# Reading a nanobody interface, edit by edit

The starting design is a 126-residue nanobody (VHH) modelled against an HTH-like domain-containing protein from Turicibacter, possibly just one domain of it. All structures and outcomes here are computed, not measured.

Target: MEELRLGKALRELYNQAAQAQDRVIMLYLFGVKHGKMIVEKQLSLSYILCYAQLPESYRSEIEKGIKLGQYVKAIER

Starting nanobody: DVQLVESGGGLVQAGGSLRLSCAASGFTVIDYLMYWGRQAPGKGREWVSGISAREGYTAYASSVKGRFTISRDNAKNTLYLQMNNLKPEDTALYYCVKVTMGDSPSTDDDDIEEYWGQGTQVTVSS

Modelled complex:
């Protein structure tokens, strides 16, 4: 269930990108916002990406966001 | 009416192969996220493999990656799971699931519906 909910959130965030280069930033932002829960609950990025209807190859970008989230927080707009 | 009917289970020796089928009615399989789950005796349900709507991006649990392949046949409206190099720990009731997500802006669980088949038993002997 949590992977389903996170997959929907990832798809929504990805769809908010205005330009192609912003899509990668949205993958990073997803990792920053949700990375603590993903690691703590051992959630699968593969499930999350499948549910988001995104390719497995995006895993590495989300992982970079998870690591970045150890140092930064997302700014609410 | 949504219906999911799994078949192709059985008893197989370790190292063997089976192909599971999930015949769907009441919807078109390509239009929905679908996955295979399994439940071993006395254990919780485990996600095994999924396939996304339309583009068909696939994902696998680490325990089955490289051995199992999810696919679909749009002409037969059927989801498949090819299981190779089976192990005793793969013994479980296998079921297919259709996922529907609501149009609500919320990611609340109330917006996500899962439709489940009754399952097909796979038993892998040593």
């Amino acid at each position: 269930m949590e992977e389903l909910r996170l997959g929907k959130a990832l798809r929504e965030l990805y769809n908010q990108a205005a330009q192609a280069q912003d899509r990668v930033i949205m993958l990073y932002l997803f990792g920053v916002k949700h990375g603590k829960m993903i690691v703590e609950k051992q959630l699968s990025l593969s499930y999350i990406l499948c549910y988001a209807q995104l390719p497995e190859s995006y895993r590495s970008e989300i992982e970079k966001g998870i690591k970045l989230g150890q140092y930064v927080k997302a700014i609410e707009r | 009416d949504v219906q999911l009917v799994e078949s192709g289970g059985g008893l197989v020796q370790a190292g063997g192969s089976l192909r599971l089928s999930c015949a769907a009615s009441g919807f078109t399989v390509i239009d929905y996220l679908m996955y295979w789950g399994r439940q071993a005796p006395g254990k919780g349900r485990e996600w095994v493999s999924g396939i996304s709507a339309r583009e068909g991006y696939t994902a696998y649990a680490s325990s089955v990656k490289g051995r199992f392949t999810i696919s679909r046949d749009n002409a037969k409206n059927t989801l498949y799971l090819q299981m190779n190099n089976l192990k005793p720990e793969d013994t479980a009731l296998y079921y297919c699931v259709k996922v529907t997500m609501g149009d609500s802006p919320s990611t609340d669980d109330d917006d996500i519906e899962e439709y489940w088949g009754q399952g097909t038993q796979v038993t892998v002997s040593s």

Numbering runs sequentially along each chain, without an antibody scheme.

The nanobody sits mainly on helices. Leu33 in CDR1 packs against target Cys50 and Tyr51, and Tyr35 also meets Tyr51. Framework Trp47 contacts target Tyr47 through packing and a backbone hydrogen bond. In CDR2, Ala59 rests on target Ser46 and Cys50, Ser52 meets target Gln53, and Tyr57 covers the target loop of Gln53, Leu54 and Pro55. In CDR3, Val99, Ile112 and Glu114 gather around target Leu4, while Asp111 forms a salt bridge with target Lys8.

Every edit is to the nanobody. Each mutant is made from, and compared with, the best design so far, called the parent.

## 1. Ser104 to Glu

With Ser104 changed to Glu in CDR3, predicted affinity is about the same. The serine grazes target Lys8, whereas the glutamate grazes target Glu12, so the new charge finds no salt bridge. Val99 and Glu114 lose their packing on target Leu4 without evident cost. The parent stays.

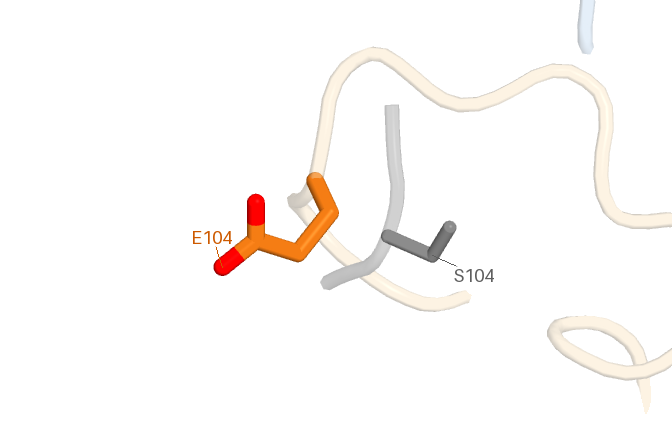
Ser104 to Glu, old binder overlaid on the new pose, in the close-up colours of gray for old side chains, orange for new and blue for target residues, though none is near enough here. In every panel, a dashed line is a polar contact in that particular model; the text follows the consensus of the predictions, so the two can differ.

## 2. Tyr35 to Gly, Gly50 to Tyr, Asp109 to Glu

Changing Tyr35 to Gly, Gly50 to Tyr and Asp109 to Glu makes little difference to predicted binding. CDR1 gives up a ring on target Tyr51, while CDR2 gains one on target Met1 and Tyr47, where glycine only brushed target Cys50. One ring may compensate for the other. Ala59 and Ala61 also reach target Tyr47, and CDR3 position 109 loses a faint contact with target Arg5. None of these edits is kept.

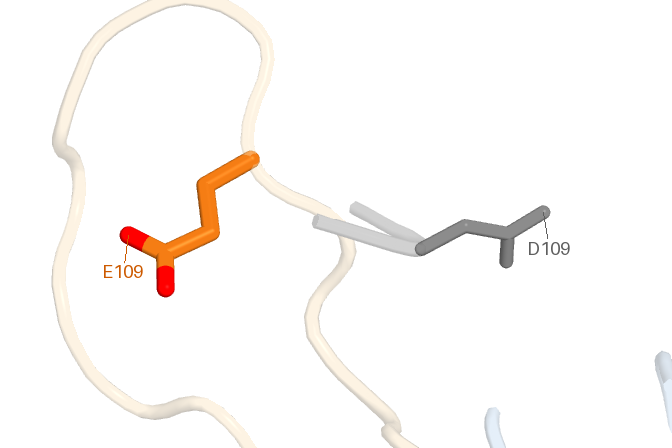
Asp109 to Glu, old binder overlaid on the new pose, with no target residue near enough to draw.

## 3. Ser106 to Asn

Ser106 to Asn leaves predicted affinity essentially unchanged. Neither small polar residue holds a steady target contact from this CDR3 position. Ile112 picks up packing on target Lys8, but the parent stands.

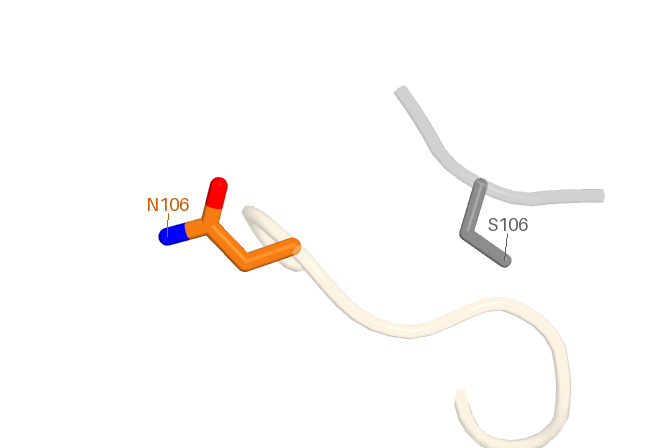
Ser106 to Asn, old binder overlaid on the new pose, without target residues because none lies close.

## 4. Pro105 to Gly

Replacing Pro105 with Gly is predicted to be neutral. Glycine frees a CDR3 backbone that proline restrains, but neither residue steadily engages the target here. Val99 slips off target Leu4, and the edit is set aside.

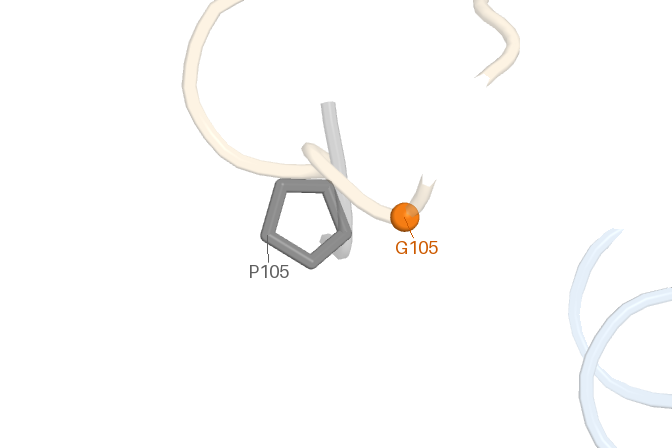
Pro105 to Gly, old binder overlaid on the new pose, with no target residue within drawing range.

## 5. Pro105 to Gly, Thr107 to Val, Glu114 to Gln

Three CDR3 edits, Pro105 to Gly, Thr107 to Val and Glu114 to Gln, together leave predicted binding much as it was. Position 105 still lacks a steady partner, and position 107 trades a glancing contact with target Lys8 for one with Arg5. Gln114 packs on target Leu4 as glutamate does, so that contact needs no charge. The parent is retained.

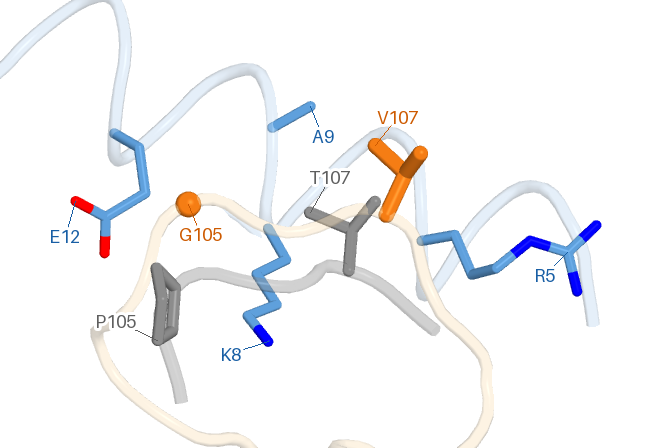
Thr107 to Val and Pro105 to Gly, with target Arg5, Lys8, Ala9 and Glu12.

## 6. Ile112 to Val

For Ile112 to Val, predicted affinity holds level. Although one carbon smaller, valine still packs on target Leu4, suggesting some latitude in the size of this hydrophobic CDR3 residue. Glu114 loses its contact with that leucine. Isoleucine stays.

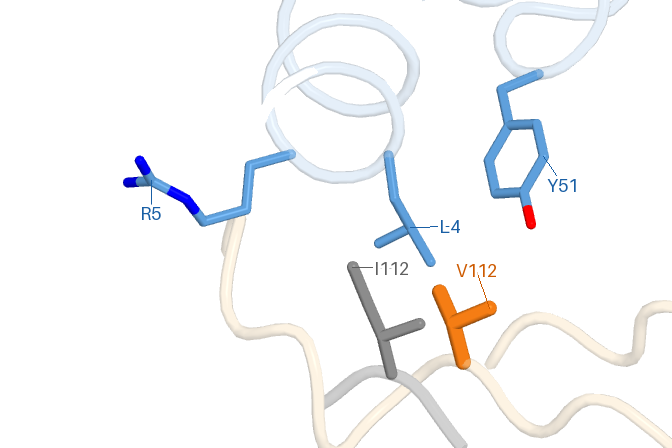
Ile112 to Val, with target Leu4, Arg5 and Tyr51.

## 7. Ala59 to Thr, Val99 to Trp, Glu114 to Tyr

Combining Ala59 to Thr, Val99 to Trp and Glu114 to Tyr is predicted to impair binding severely. In the parent, Ala59 lies against target Ser46 and Cys50, and the other two against target Leu4. All three grow, so crowding is plausible, but the mutant has no reliable pose and no single edit can be blamed. It is discarded.

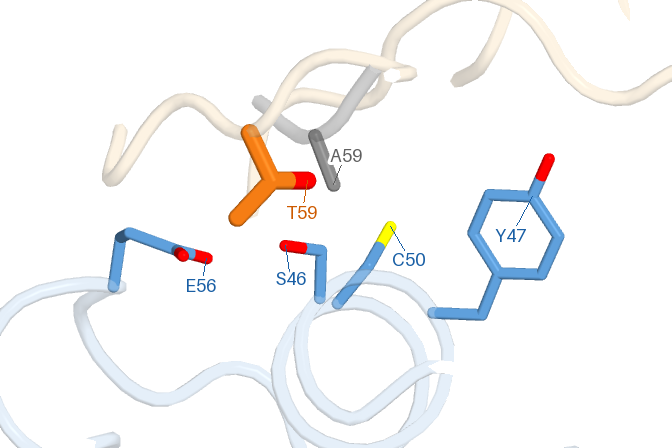
Ala59 to Thr, with target Ser46, Tyr47, Cys50 and Glu56.

## 8. Gly50 to Glu

When Gly50 becomes Glu, predicted affinity is far lower. The CDR2 glycine just touches target Cys50, and the mutant cannot be placed with confidence. A likely cost is burying a charge against a largely nonpolar surface. Size may also matter, since tyrosine was tolerated here in a mutant that also removed the Tyr35 side chain. Glycine remains.

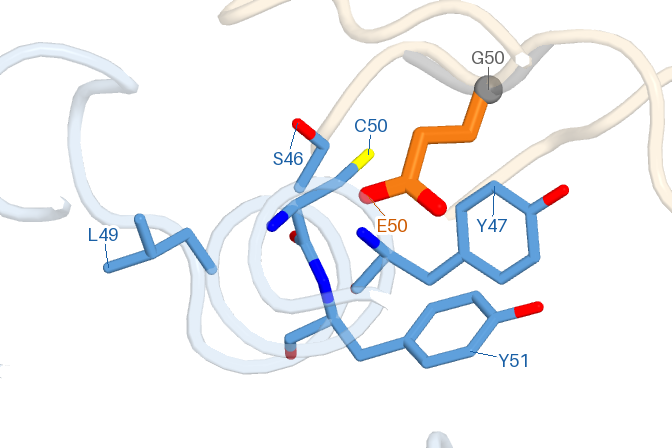
Gly50 to Glu, overlaid on the parent's pose, with target Ser46, Tyr47, Leu49, Cys50 and Tyr51.

## 9. Leu33 to Asn, Ser104 to Glu, Ser106 to Asn

Together, Leu33 to Asn, Ser104 to Glu and Ser106 to Asn are predicted to improve binding. Leucine packed on target Cys50 and Tyr51. Asparagine keeps the Tyr51 packing and hydrogen-bonds to that residue's backbone, which a leucine side chain cannot do.

In CDR3, a faint contact with target Lys8 becomes a hydrogen bond from the Glu104 backbone, and Asn106 now brushes target Lys8 and Glu12. Tyr35, Trp47 and Val99 gain packing on target Tyr47, Ser46 and Tyr51, respectively. Both CDR3 edits were neutral alone, which points to Asn33 or to cooperation among the edits, but Asn33 is never tested by itself. This mutant becomes the parent.

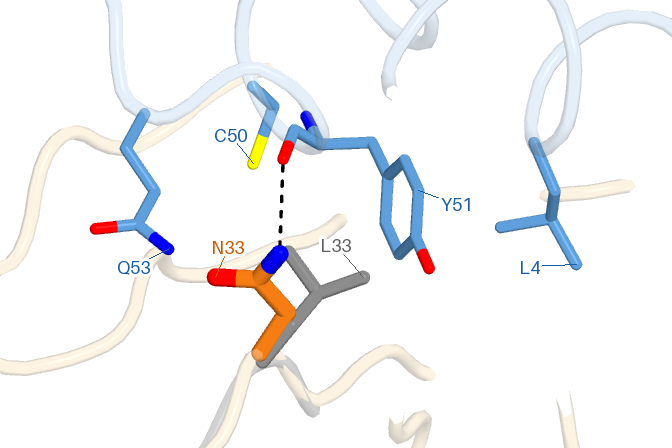
Leu33 to Asn, with target Leu4, Cys50, Tyr51 and Gln53.

## 10. Asn33 to Trp, Thr100 to Val, Glu104 to Gln

Predicted affinity is much lower with Asn33 to Trp, Thr100 to Val and Glu104 to Gln. No dependable pose emerges. Bulky tryptophan probably cannot reproduce asparagine's hydrogen bond to target Tyr51. Still, Thr100 also grazes that tyrosine and the Glu104 backbone bonds to target Lys8, so the cause is unresolved. The parent is unchanged.

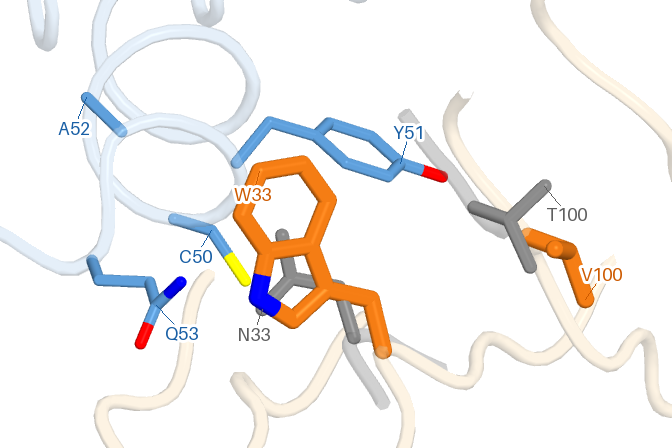
Asn33 to Trp and Thr100 to Val, with target Cys50, Tyr51, Ala52 and Gln53.

## 11. Ser52 to Thr

Ser52 to Thr is predicted to impair binding. This CDR2 residue keeps its packing on target Gln53 and now reaches target Cys50, while Tyr35 loses target Tyr47. The extra methyl group may nudge a close-fitting surface out of register, so a new contact need not be a gain. Serine is kept.

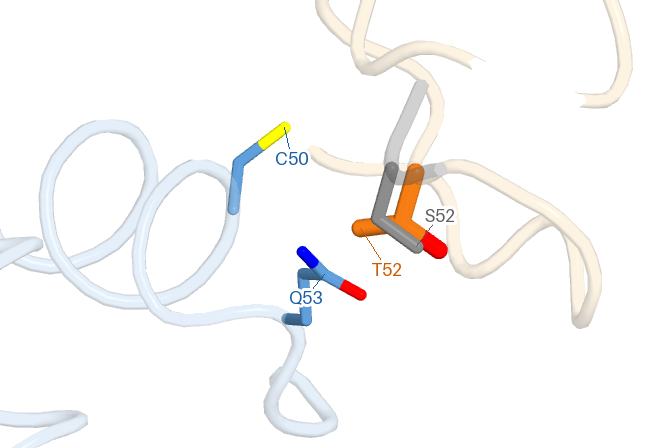
Ser52 to Thr, with target Cys50 and Gln53.

## 12. Gly50 to Arg

Substituting Arg for Gly50 gives far lower predicted affinity. Glycine's light touch on target Cys50 gives way to a complex with no trustworthy pose. Both charge signs now fare badly, suggesting that a long, charged side chain does not suit this spot, at least with Tyr35 present. The edit is dropped.

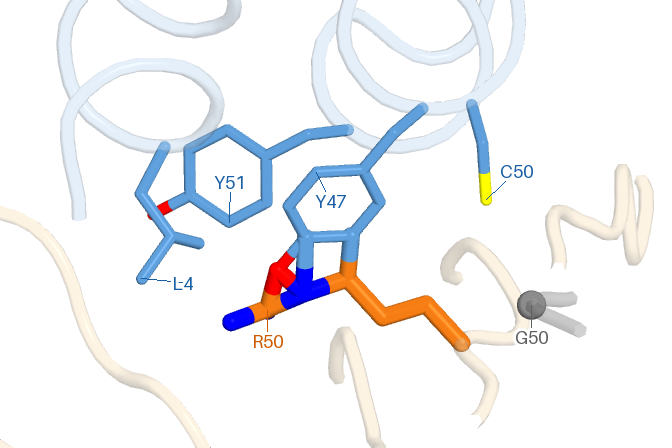
Gly50 to Arg, with target Leu4, Tyr47, Cys50 and Tyr51.

## 13. Pro105 to Gly

On the current parent, Pro105 to Gly gives higher predicted affinity. Proline barely reaches target Glu12, whereas glycine hydrogen-bonds to it through the backbone. Glycine offers flexibility and an amide hydrogen that proline lacks. Glu104 also packs on target Glu12, while target Gln53 gains a hydrogen bond from Asn33 and packing from Met101.

This edit was neutral in the starting design, so the edits inherited from mutant 9 probably bring the loop within useful reach. Gly105 is carried forward.

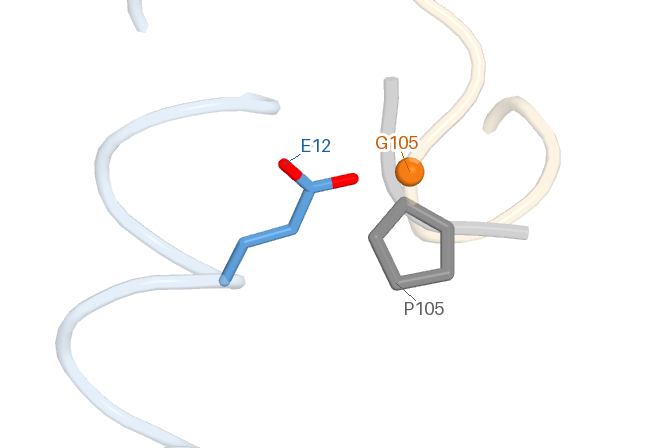
Pro105 to Gly, with target Glu12.

## 14. Tyr35 to Pro, Glu104 to Met, Glu114 to Lys

The set Tyr35 to Pro, Glu104 to Met and Glu114 to Lys is predicted to impair binding greatly. Proline hardly touches target Tyr47, where tyrosine packed, and may distort its own strand. Met104 extends the packing on target Glu12 to Arg11. Lys114 still meets target Leu4, but adds positive charge near a helix bearing Arg5 and Lys8.

Met101 gains a backbone bond to target Lys8, yet both it and Asn33 lose their new contacts with target Gln53, and Ile112 leaves target Tyr51. The damage is widespread and cannot be assigned to one edit. The parent stays.

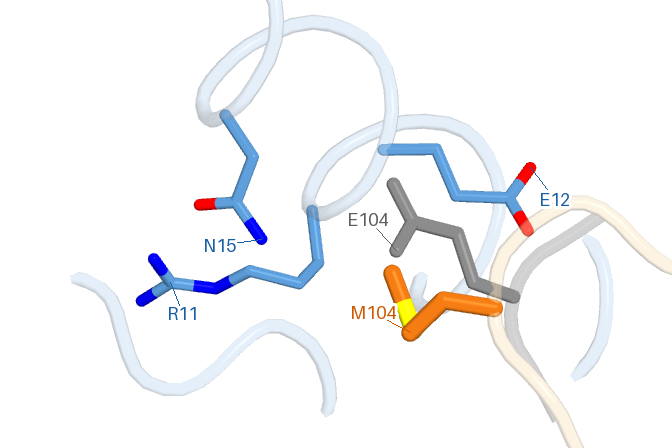
Glu104 to Met, with target Arg11, Glu12 and Asn15.

## 15. Glu114 to Gln

With Glu114 changed to Gln, predicted affinity is higher. Both residues pack on target Leu4, and Glu104 loses its packing on target Glu12, so the contacts do not explain the gain. A neutral amide may be cheaper to bury beside leucine, although any such benefit was not apparent in mutant 5, with its different background and companion edits. This mutant is the new parent.

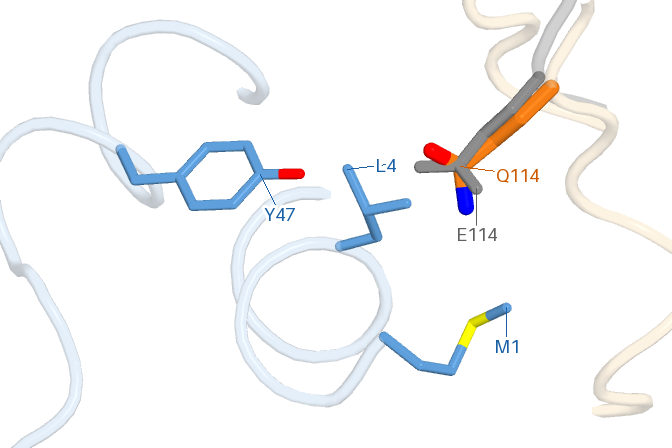
Glu114 to Gln, with target Met1, Leu4 and Tyr47.

## 16. Ser52 to His, Tyr57 to Glu, Met101 to Asp

Changing Ser52 to His, Tyr57 to Glu and Met101 to Asp makes predicted affinity far lower. The mutant has no convincing pose. In the parent, Ser52 meets target Gln53, Tyr57 covers target Gln53 through Pro55, and Met101 packs on target Lys8, Arg11, Tyr51 and Gln53. Enlarging the serine or replacing either broad packing surface with an acid could be responsible. All three edits are rejected.

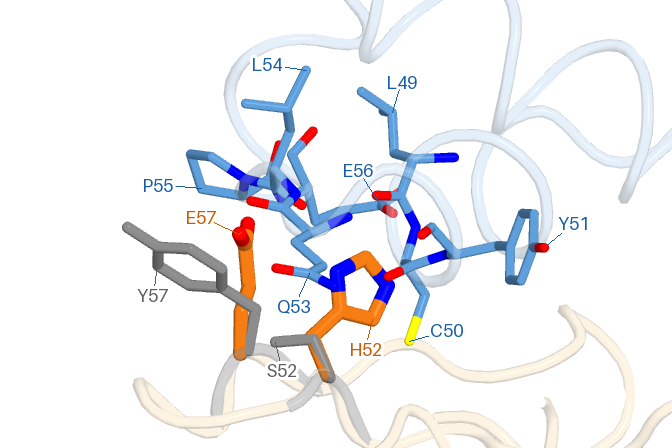
Tyr57 to Glu and Ser52 to His, overlaid on the parent's pose, with target residues Leu49 through Glu56.

## 17. Tyr57 to Phe

Tyr57 to Phe has no appreciable effect on predicted binding. Phenylalanine covers the same target Gln53, Leu54 and Pro55, suggesting that the ring does the work and the hydroxyl is dispensable. Glu104 regains packing on target Glu12, but the parent is kept.

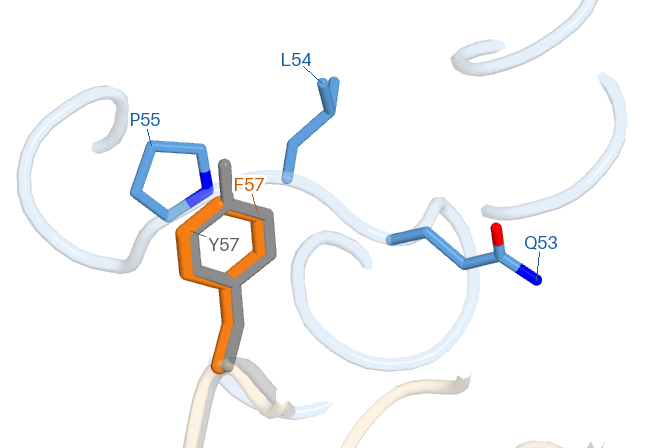
Tyr57 to Phe, with target Gln53, Leu54 and Pro55.

## What this target wants from a binder

The best design overall is mutant 15, carrying Leu33 to Asn, Ser104 to Glu, Pro105 to Gly, Ser106 to Asn and Glu114 to Gln. Its modelled interface is confident, and its predicted affinity is far higher than the starting design's.

Final nanobody: DVQLVESGGGLVQAGGSLRLSCAASGFTVIDYNMYWGRQAPGKGREWVSGISAREGYTAYASSVKGRFTISRDNAKNTLYLQMNNLKPEDTALYYCVKVTMGDEGNTDDDDIEQYWGQGTQVTVSS

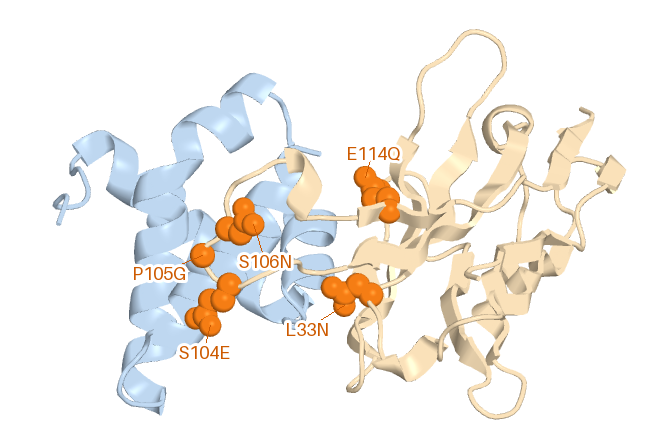
The final complex, with the target pale blue, the nanobody pale orange and side chains that differ from the start as orange spheres.

Around target Tyr51 and Gln53, the predictions favor packing combined with hydrogen bonds: Asn33 bonds to both, the Thr100 backbone bonds to Tyr51, and Met101 packs across them. Aromatic Tyr35 and Trp47 meet target Tyr47, and either Tyr or Phe at binder position 57 covers the target loop. Near target Cys50, the favored design keeps Gly50, Ser52 and Ala59 small.

At target Leu4, the predictions favor modest hydrophobic residues, Val99 and Ile112, with neutral Gln114 alongside. Further along that helix, Asp109 and Asp111 form salt bridges with target Arg5 and Lys8. The CDR3 backbone bonds to target Lys8 at Asp103 and Asn106, and to target Glu12 at Gly105.

The predictions argue against charge at binder position 50, branching at 52 and proline at 105 once the loop can reach the helix. More tentatively, since these edits came in groups, they also discourage added bulk at binder positions 33, 59, 99 and 114, proline at 35, and acids at 57 and 101.